# Substitutions in an antibody Fv against a Pseudomonas DUF3077 domain-containing protein

The target was a DUF3077 domain-containing protein from Pseudomonas.

Target sequence: MTQYIPLNQNPKTVLFINPNAPFPDLHHCAVERLTAVKNLMACLSTTDLKDPDEKHLAHVAQAACLLLQDSCDVLEVMEVRLDKFRD

Starting Fv, numbered sequentially along each chain: VH: QVQLVQSGAEVKKPGASVKVSCKASGYLFFVRNLHWVRQAPGQGLEWMGWIKPFNGETNYAQKVQGRVTMTADTSTSTAYMDLRSLRSDDTAVYYCARDGLYFPLDVWGQGTTVTVSS VL: DIVMTQTPLSLSVTPGQPASISCKSSQSVVLSNGFTFLYWYLQKPGQPPQLLIYEASNRASGVPDRFSGSGSGTDFTLKISRVEAEDVGIYYCMQAFDDPRTFGQGTKVEIK

Predicted complex (target, then binder):
């Protein structure tokens, strides 16, 4: 029986990862989120931030962190499956 | 390679404070919770709390609530556990340990011995 | 708090013989979808704990197949089919279902 994995192993989460999804789908999910963060950071690095509101930067950082967390979770699923196949 | 390296042993008197460091490498420090677990001599494992390095959120065991502060410095990938008002029953080995997605407490530091004696 | 109770607290085993450790939780550590927040660790002498079994029954990477975990709900068992000298240490069950995270008292396994 395949159990969906609670995001961040949080028993109160409403978000789950399908650990048996096809590798291309897992890979796309992770890459999509990483690319979103990359593009956001590239935009910020070329933007004039002379008067940044401290709250606005914190919101952007929080969004980036959430996307990176999700990417890392999906990548860990892929790593665990790959380790099992190599063995 | 995921690694947690802790600061060296400490000898303290009752009433003092101790601050143990835990430097992480080999993973994105801010995306995984970090736990502190202690073990008194000849005793079992006792969970002290966790920190989410990404936002500084913490949760402490009731036994140490009010005496402990856990912090994380994401720029140096280092977590800290500050335990105040030390008592003799705080004598223990203190471990930091990381949560993975599949594997809670999957990587442990080498441990830091804290001895509280008069 | 979820109380984790291990039995026995100490085992002395002849090399090559089986060992069995029970872990009971004071409440269920299983989500409605069957995901189980029950884990086994081995602390060898002078070392930090190391993960053996995750989600009650899955061996962590590099763990020999003589180790097996089973159980559900509140009752869990770790079995070693043939105890070897390298298996000496203290075995802990741990739940990650709720905070505070709690460990069993530990079961010391020794070779006769």
């Amino acid at each position: 029986m395949t159990q969906y994995i609670p995001l961040n192993q949080n028993p109160k989460t409403v978000l789950f990862i399908n650990p048996n999804a096809p590798f291309p789908d897992l890979h796309h999910c992770a890459v999509e989120r990483l690319t979103a963060v990359k593009n956001l950071m590239a935009c910020l690095s070329t933007t004039d931030l002379k008067d940044p509101d401290e709250k606005h930067l914190a919101h952007v950082a929080q969004a980036a962190c959430l996307l990176l967390q999700d990417s890392c979770d999906v990548l860990e699923v892929m790593e665990v499956r790959l380790d099992k196949f190599r063995d | 390679q995921v690694q947690l390296v802790q600061s060296g042993a400490e000898v303290k008197k009752p009433g003092a404070s101790v601050k143990v460091s835990c430097k992480a490498s080999g993973y994105l420090f801010f995306v995984r919770n970090l736990h502190w677990v202690r073990q008194a001599p000849g005793q079992g494992l006792e969970w002290m709390g966790w920190i989410k390095p990404f936002n500084g959120e913490t949760n402490y065991a009731q036994k140490v609530q009010g005496r402990v502060t856990m912090t994380a410095d994401t720029s140096t990938s280092t977590a800290y556990m500050d335990l105040r008002s030390l008592r003799s029953d705080d004598t223990a080995v203190y471990y930091c340990a990381r949560d993975g997605l599949y594997f809670p407490l999957d990587v442990w530091g080498q441990g830091t011995t804290v001895t509280v004696s008069s | 708090d979820i109380v984790m109770t291990q039995t026995p607290l100490s085992l002395s085993v002849t090399p090559g013989q089986p060992a069995s450790i029970s872990c009971k939780s004071s409440q269920s550590v299983v989500l409605s979808n069957g995901f189980t927040f029950l884990y086994w660790y081995l602390q060898k002498p002078g070392q930090p704990p190391q993960l053996l079994i995750y989600e009650a029954s899955n061996r962590a990477s590099g763990v020999p197949d003589r180790f097996s975990g089973s159980g559900s709900g509140t009752d869990f068992t770790l079995k070693i089919s043939r105890v070897e000298a390298e298996d000496v240490g203290i075995y802990y069950c741990m739940q990650a279902f709720d905070d505070p995270r709690t460990f069993g008292q530990g079961t010391k396994v020794e070779i006769k």

All structures and binding outcomes were computed predictions of the interface, and none was tested by experiment.

1. The first candidate, heavy L101H with light N33L, was predicted to diminish binding relative to the starting design. Heavy L101, in CDR-H3, had rested against target I5, D73 and E76 while its backbone hydrogen-bonded to Q9 and E76. Light N33, in CDR-L1, had formed a hydrogen bond with the backbone of target Y4. The candidate could not be placed reliably on the target, so its contacts were unknown. Histidine is more polar than leucine, and a leucine side chain cannot hydrogen-bond as asparagine does, so either substitution could have been responsible.

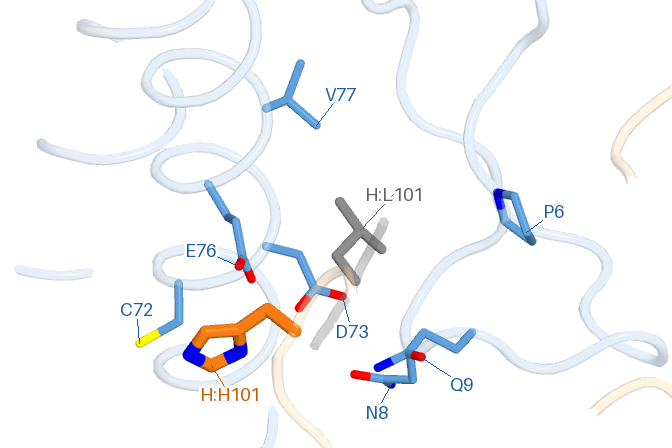
Heavy L101H is shown with the old side chain in gray, the new one in orange and target residues, including Q9, D73 and E76, in blue. Throughout, dashed lines are the polar contacts of just the one model drawn; some don't hold up in repeat predictions, and the text doesn't count them.

2. Pairing heavy F103Y with light F37M sharply diminished predicted binding. In the starting design, heavy F103 of CDR-H3 lay against target V80, and light F37 of CDR-L1 covered target P6, Q9 and P11. No dependable model of the new complex emerged. Aromatic rings stack well on prolines, so a flexible methionine may have been a poor replacement, although the effects of the two substitutions could not be separated.

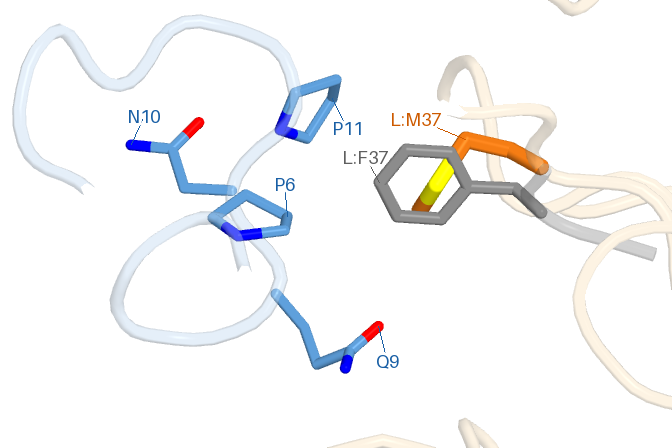
Light F37M is shown beside target P6, Q9, N10 and P11.

3. Heavy L101D/F103T was also predicted to diminish binding greatly. It replaced the hydrophobic CDR-H3 side chains that had met target I5 and V80 with smaller, polar ones, and the position of the Fv became uncertain. An aspartate in the leucine's place would have faced target D73 and E76, making charge repulsion a plausible cost alongside the lost packing. The starting sequence remained the working design.

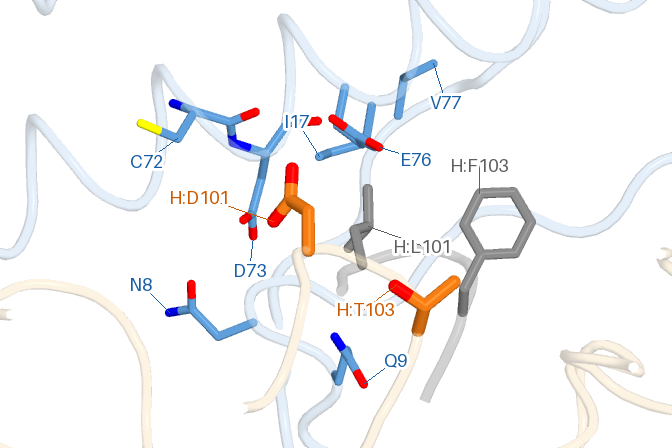
Heavy L101D/F103T is shown with target residues including Q9, I17, D73 and E76.

4. Heavy F103Y/P104R was predicted to boost binding and became the working design. Whereas heavy F103 had contacted target V80, Y103 lay along target I5, P6, Q9, N10 and P11 and hydrogen-bonded to the backbone of P6 and N10. Heavy P104 had touched target Q9, while R104 only grazed E76 and V80. Elsewhere, heavy N33 gained contact with target Q9 and light S61 with target D83, while heavy L28, V31 and R32 lost interactions at target L68 and C72. Tyrosine appeared well suited to the target loop, offering a ring for its prolines and a hydroxyl for its backbone. However, heavy F103Y had also been part of candidate 2, so the gain could be assigned only to the pair.

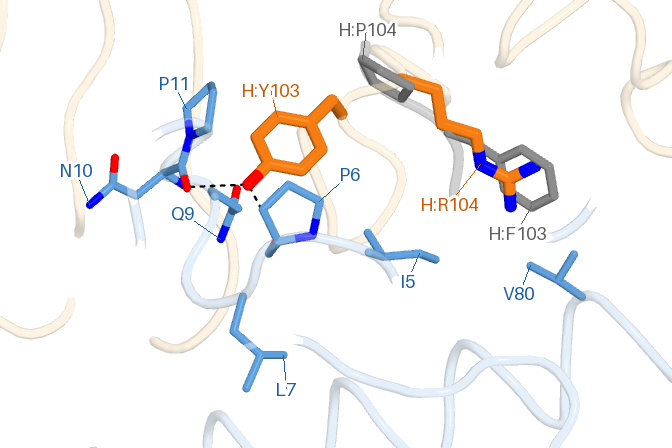
Heavy F103Y/P104R is shown near target P6, Q9, N10, P11 and V80, with the old binder laid onto the new pose.

5. Light G34N left predicted binding essentially unchanged. The CDR-L1 glycine had only skimmed target Q3, and the asparagine made fuller contact with it. That added packing near the target's N-terminus apparently offered little, and the substitution was not kept.

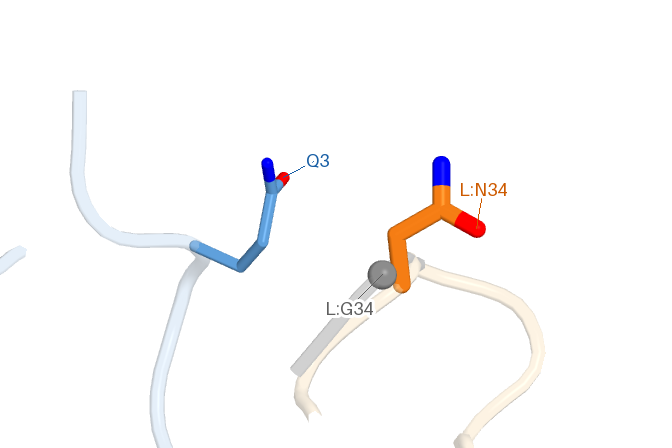
Light G34N is shown next to target Q3.

6. Light N58D boosted predicted binding and was carried forward. In CDR-L2, the asparagine had touched and hydrogen-bonded to target K84, and the aspartate formed a salt bridge with the same lysine. Because the two side chains are almost identical in size, the complementary charge was the likely source of the gain, which came despite lost contact between light F35 and target P6.

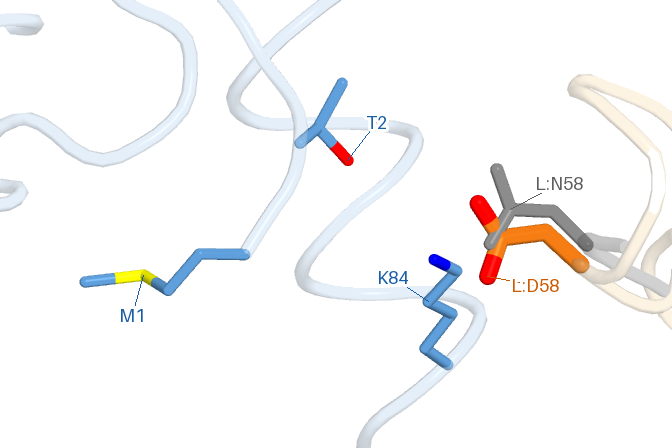
Light N58D is shown with target M1, T2 and K84.

7. The light G34Q/Y54D candidate was predicted to diminish binding severely. Light Q34 reached target F16, whereas the glycine had been near Q3. Light Y54, a framework residue, had lightly touched target V80 and K84, and the aspartate made no lasting contact. Light F35 regained target P6, but heavy Y103 lost target I5, light L31 lost target P6, and light N33 lost its hydrogen bond to target Y4. These scattered losses suggested a shift in how the binder's loops met the target, perhaps because the framework tyrosine had supported them, though neither substitution was tested alone.

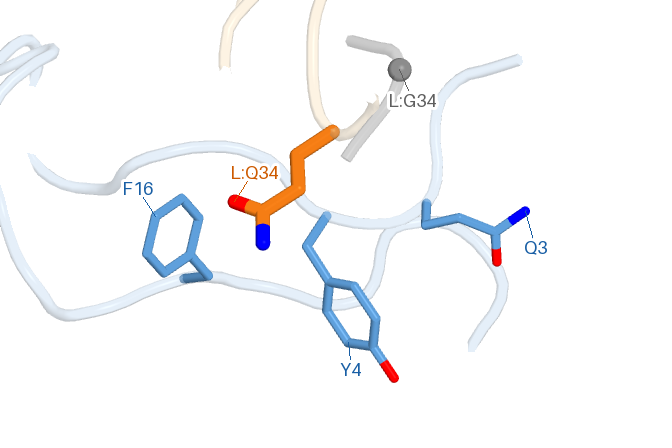
Light G34Q is shown with target Q3, Y4 and F16.

8. Combining heavy Y103N with light G34Q/D58E greatly diminished predicted binding. Heavy N103 touched target Q9 and hydrogen-bonded to its backbone, but no longer spanned the loop from I5 to P11. Heavy N33 and G100 also lost interactions with target Q9, and new salt bridges from heavy R32 and R104 to target D73 and E76 did not compensate. Light E58 kept the salt bridge to target K84, and light Q34, like the glycine, scarcely met target Q3. Removal of the tyrosine was therefore the most plausible cause, although it was not isolated.

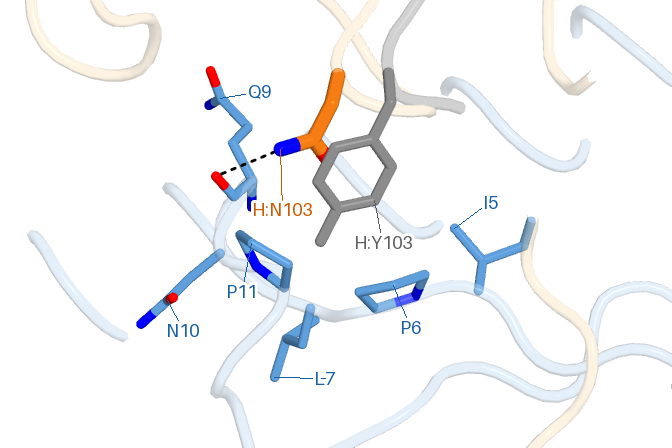
Heavy Y103N is shown against target I5, P6, L7, Q9, N10 and P11.

9. With heavy V31I/Y103F and light D99E, binding was predicted to diminish. Heavy F103 retained most of the tyrosine's packing but lost target I5 and the hydrogen bonds to the backbone of P6 and N10. In CDR-H1, heavy I31 kept its backbone bond to target Q9 and its contact with C72, but gave up L68 and Q69. Light residue 99, in CDR-L3, had no stable contact in either form. The result was consistent with a role for the tyrosine hydroxyl, though the bulkier isoleucine may also have contributed.

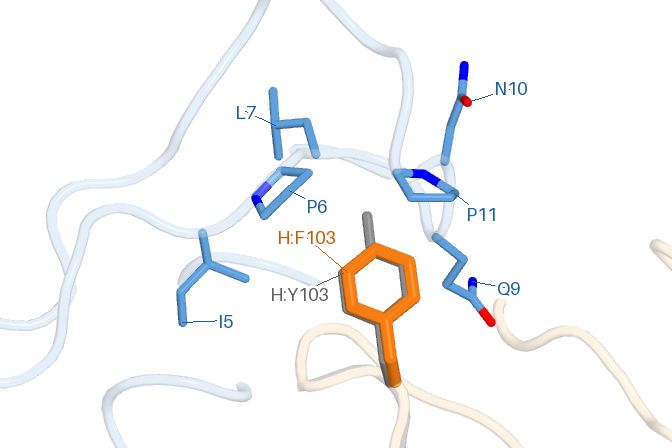
Heavy Y103F is shown with target residues including I5, P6, N10 and P11.

10. Heavy F30Y/Y102N/Y103F was predicted to diminish binding by a wide margin. Heavy F30 had lain against target C65 and L68, whereas Y30 found no steady partner. Heavy Y102 had packed against target I5, E76 and V80, but N102 only brushed I5. Heavy F103 again lacked the hydrogen bonds to the target backbone. A small amide at heavy 102 probably could not cover the hydrophobic surface between the target's loop and helix, which may explain why the loss exceeded that of candidate 9.

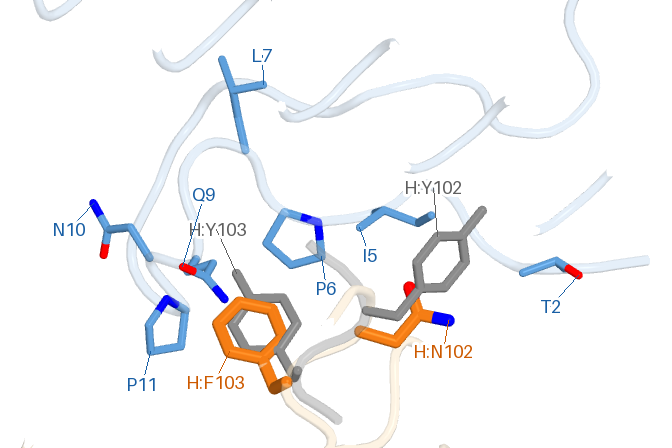
Heavy Y102N/Y103F is shown with target residues including I5, P6, Q9 and P11.

11. Heavy L28F/D99G together with light F97Y was predicted to boost binding, and all three substitutions entered the working design. In CDR-H1, heavy L28 had hardly reached target C72, while the larger F28 packed against it. Heavy G99, in CDR-H3, kept only a trace of the aspartate's contact with target Q9, and light residue 97, in CDR-L3, stayed at the fringe of target P11. Better coverage of the nonpolar cysteine was one possible explanation and greater freedom in CDR-H3 another, but no single substitution could be credited.

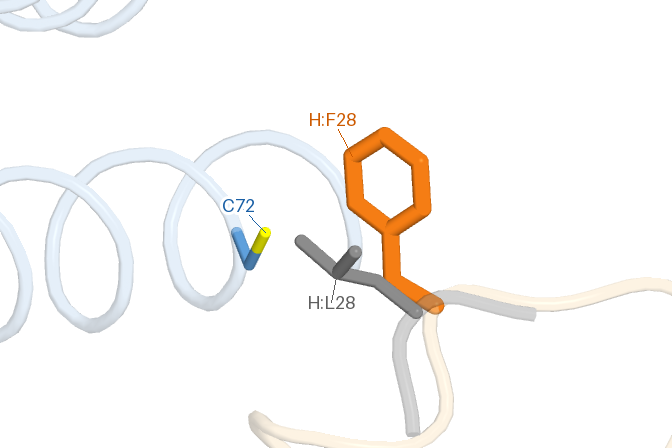
Heavy L28F is shown beside target C72.

12. On its own, heavy F30V diminished predicted binding. The CDR-H1 phenylalanine had no persistent target contact in the working design, and the valine had none either. Light F35 and E55 lost contact with target T2, while light F35 gained target P6. Direct contacts did not explain the result, although the ring may have helped to shape its own loop.

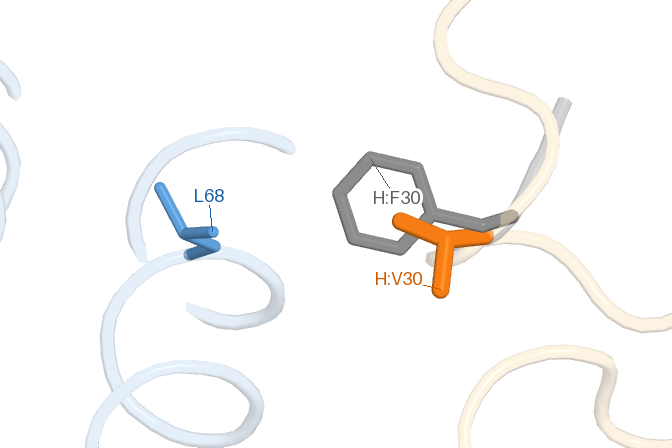
Heavy F30V is shown with target L68.

13. Heavy G99Q/Y102F with the reversion light D58N was predicted to diminish binding steeply. Light N58 lost the salt bridge to target K84 and only grazed that residue. Heavy F102 kept target I5 and V80 but lost E76 and V77, while heavy Q99 engaged target Q9 no more than the glycine had. Heavy R32 also exchanged its salt bridge with target E79 for one with D73. Candidate 6 implied that losing the charge at light 58 accounted for part of the decline, but the share of each heavy substitution remained unresolved.

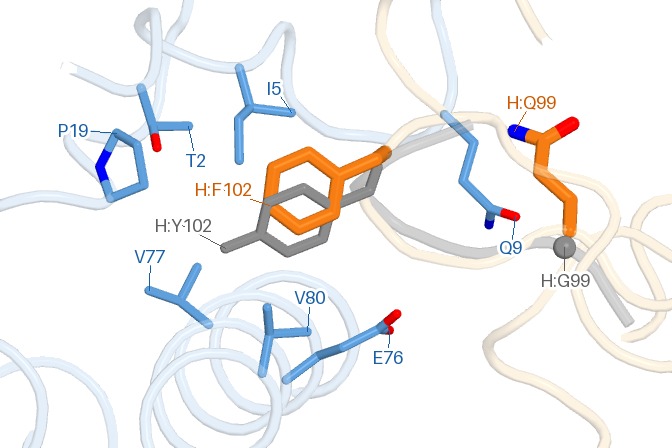
Heavy G99Q/Y102F is shown with target residues including I5, Q9, E76, V77 and V80.

14. Heavy K52T/G100H strongly diminished predicted binding. Heavy K52, in CDR-H2, had hydrogen-bonded to the backbone of target N8, and the shorter threonine made no stable contact. Heavy G100 had formed a backbone hydrogen bond with target Q9, whereas H100 touched and hydrogen-bonded to target E76. Meanwhile, heavy L101 lost target L7, heavy Y102 lost target E76, and heavy R32 lost its salt bridge to target E79. A bulky side chain in place of glycine may have displaced its neighbors, costing more than the new bond supplied.

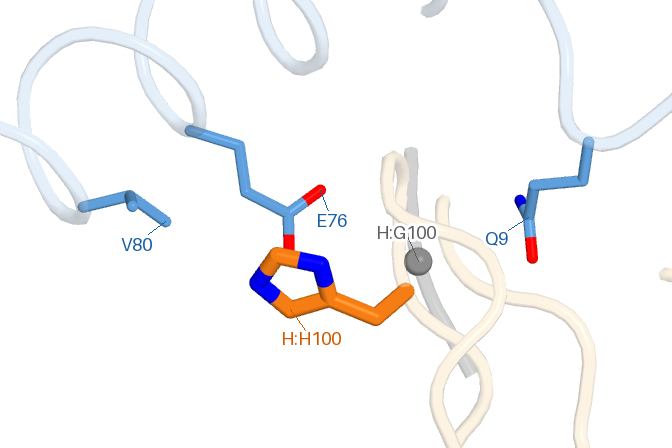
Heavy G100H is shown with target Q9, E76 and V80.

15. The single substitution heavy N33D was predicted to diminish binding. The CDR-H1 aspartate still lay against target Q9, but the backbone hydrogen bonds from heavy residues 33 and 31 to Q9 were lost. The same exchange had helped at light 58, where it faced a lysine. Here the charge met a neutral glutamine and probably disturbed the hydrogen bonding around it.

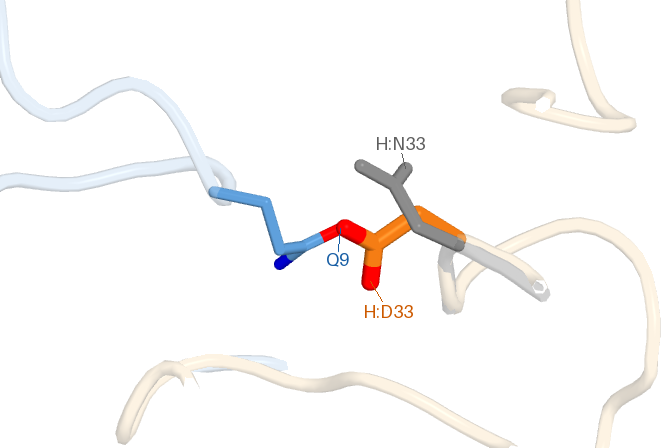
Heavy N33D is shown next to target Q9.

16. Heavy K52Q with light D58E made no appreciable difference to predicted binding and was not adopted. Light E58 preserved the salt bridge to target K84, while heavy Q52 lost the hydrogen bond to target N8 and remained only loosely near it. Unless opposing effects cancelled, either acidic residue served at light 58 and the bond to N8 was dispensable. This also pointed to heavy G100H as the likelier cause of the loss in candidate 14.

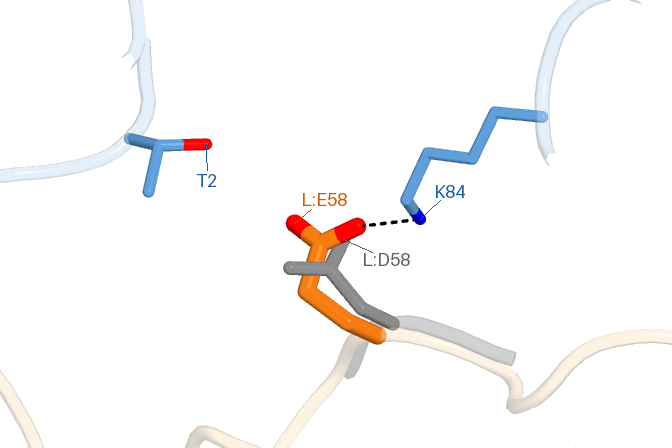
Light D58E is shown with target T2 and K84.

17. After heavy F54M, predicted binding stayed about level, and the working design was retained. The CDR-H2 phenylalanine had contacted target C65 and Q69, and the methionine kept only C65. Heavy V31 gained a backbone hydrogen bond to target Q69, while light F35 and E55 lost target T2. The site appeared to accept a flexible hydrophobic side chain as readily as a ring.

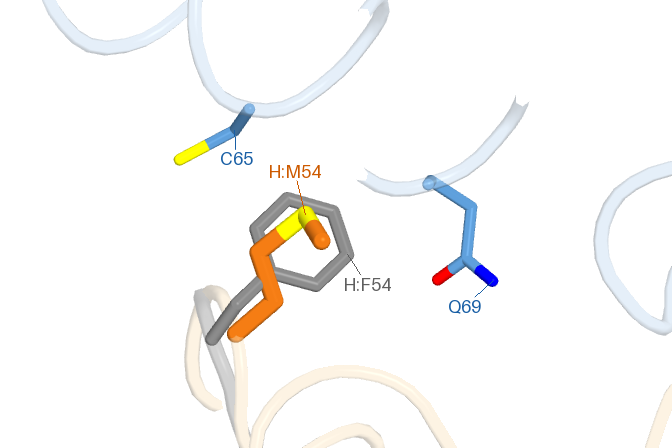
Heavy F54M is shown beside target C65 and Q69.

The best design overall was candidate 11, which carried heavy L28F/D99G/F103Y/P104R and light N58D/F97Y. Together these substitutions were predicted to boost binding greatly over the starting design, and the interface was modelled with confidence.

Final Fv: VH: QVQLVQSGAEVKKPGASVKVSCKASGYFFFVRNLHWVRQAPGQGLEWMGWIKPFNGETNYAQKVQGRVTMTADTSTSTAYMDLRSLRSDDTAVYYCARGGLYYRLDVWGQGTTVTVSS VL: DIVMTQTPLSLSVTPGQPASISCKSSQSVVLSNGFTFLYWYLQKPGQPPQLLIYEASDRASGVPDRFSGSGSGTDFTLKISRVEAEDVGIYYCMQAYDDPRTFGQGTKVEIK

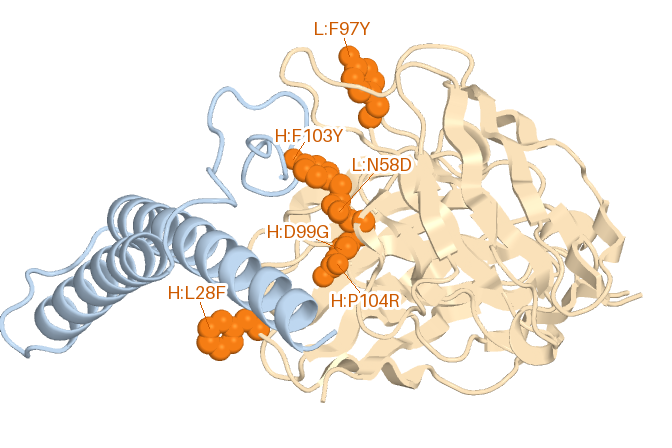
The whole final complex is shown with the target in pale blue, the binder in pale orange and the side chains that differ from the start as orange spheres.

The predictions favored a binder that engaged both the target's N-terminal loop and its helical surface from C65 to K84, with CDR-H3 at the center. Tyrosine was preferred at heavy 103, where it lay along target I5 to P11 and hydrogen-bonded to the backbone, although its benefit was seen only alongside heavy R104. Leucine at heavy 101 and tyrosine at heavy 102 linked target I5 to the helix, and light L31, F35 and F37 added hydrophobic cover for the loop. Target Q9 was held by backbone hydrogen bonds from heavy V31, N33 and G100, an arrangement that appeared to suit a neutral residue at 33 and glycine at 100.

Along the helix, the predictions favored an acidic side chain at light 58 opposite target K84. The best design also set heavy R32 against target E76 and E79, and large hydrophobic residues at heavy 28 and 54 against target C72 and C65. Single substitutions argued against aspartate at heavy 33 and valine at heavy 30. Combined substitutions argued, less specifically, against replacing heavy 101 to 103 with histidine or small polar residues, adding bulk at heavy 100, or removing the rings at light 37 and 54. A new contact was not in itself enough to boost predicted binding, particularly when it came at the expense of those around target P6 and Q9.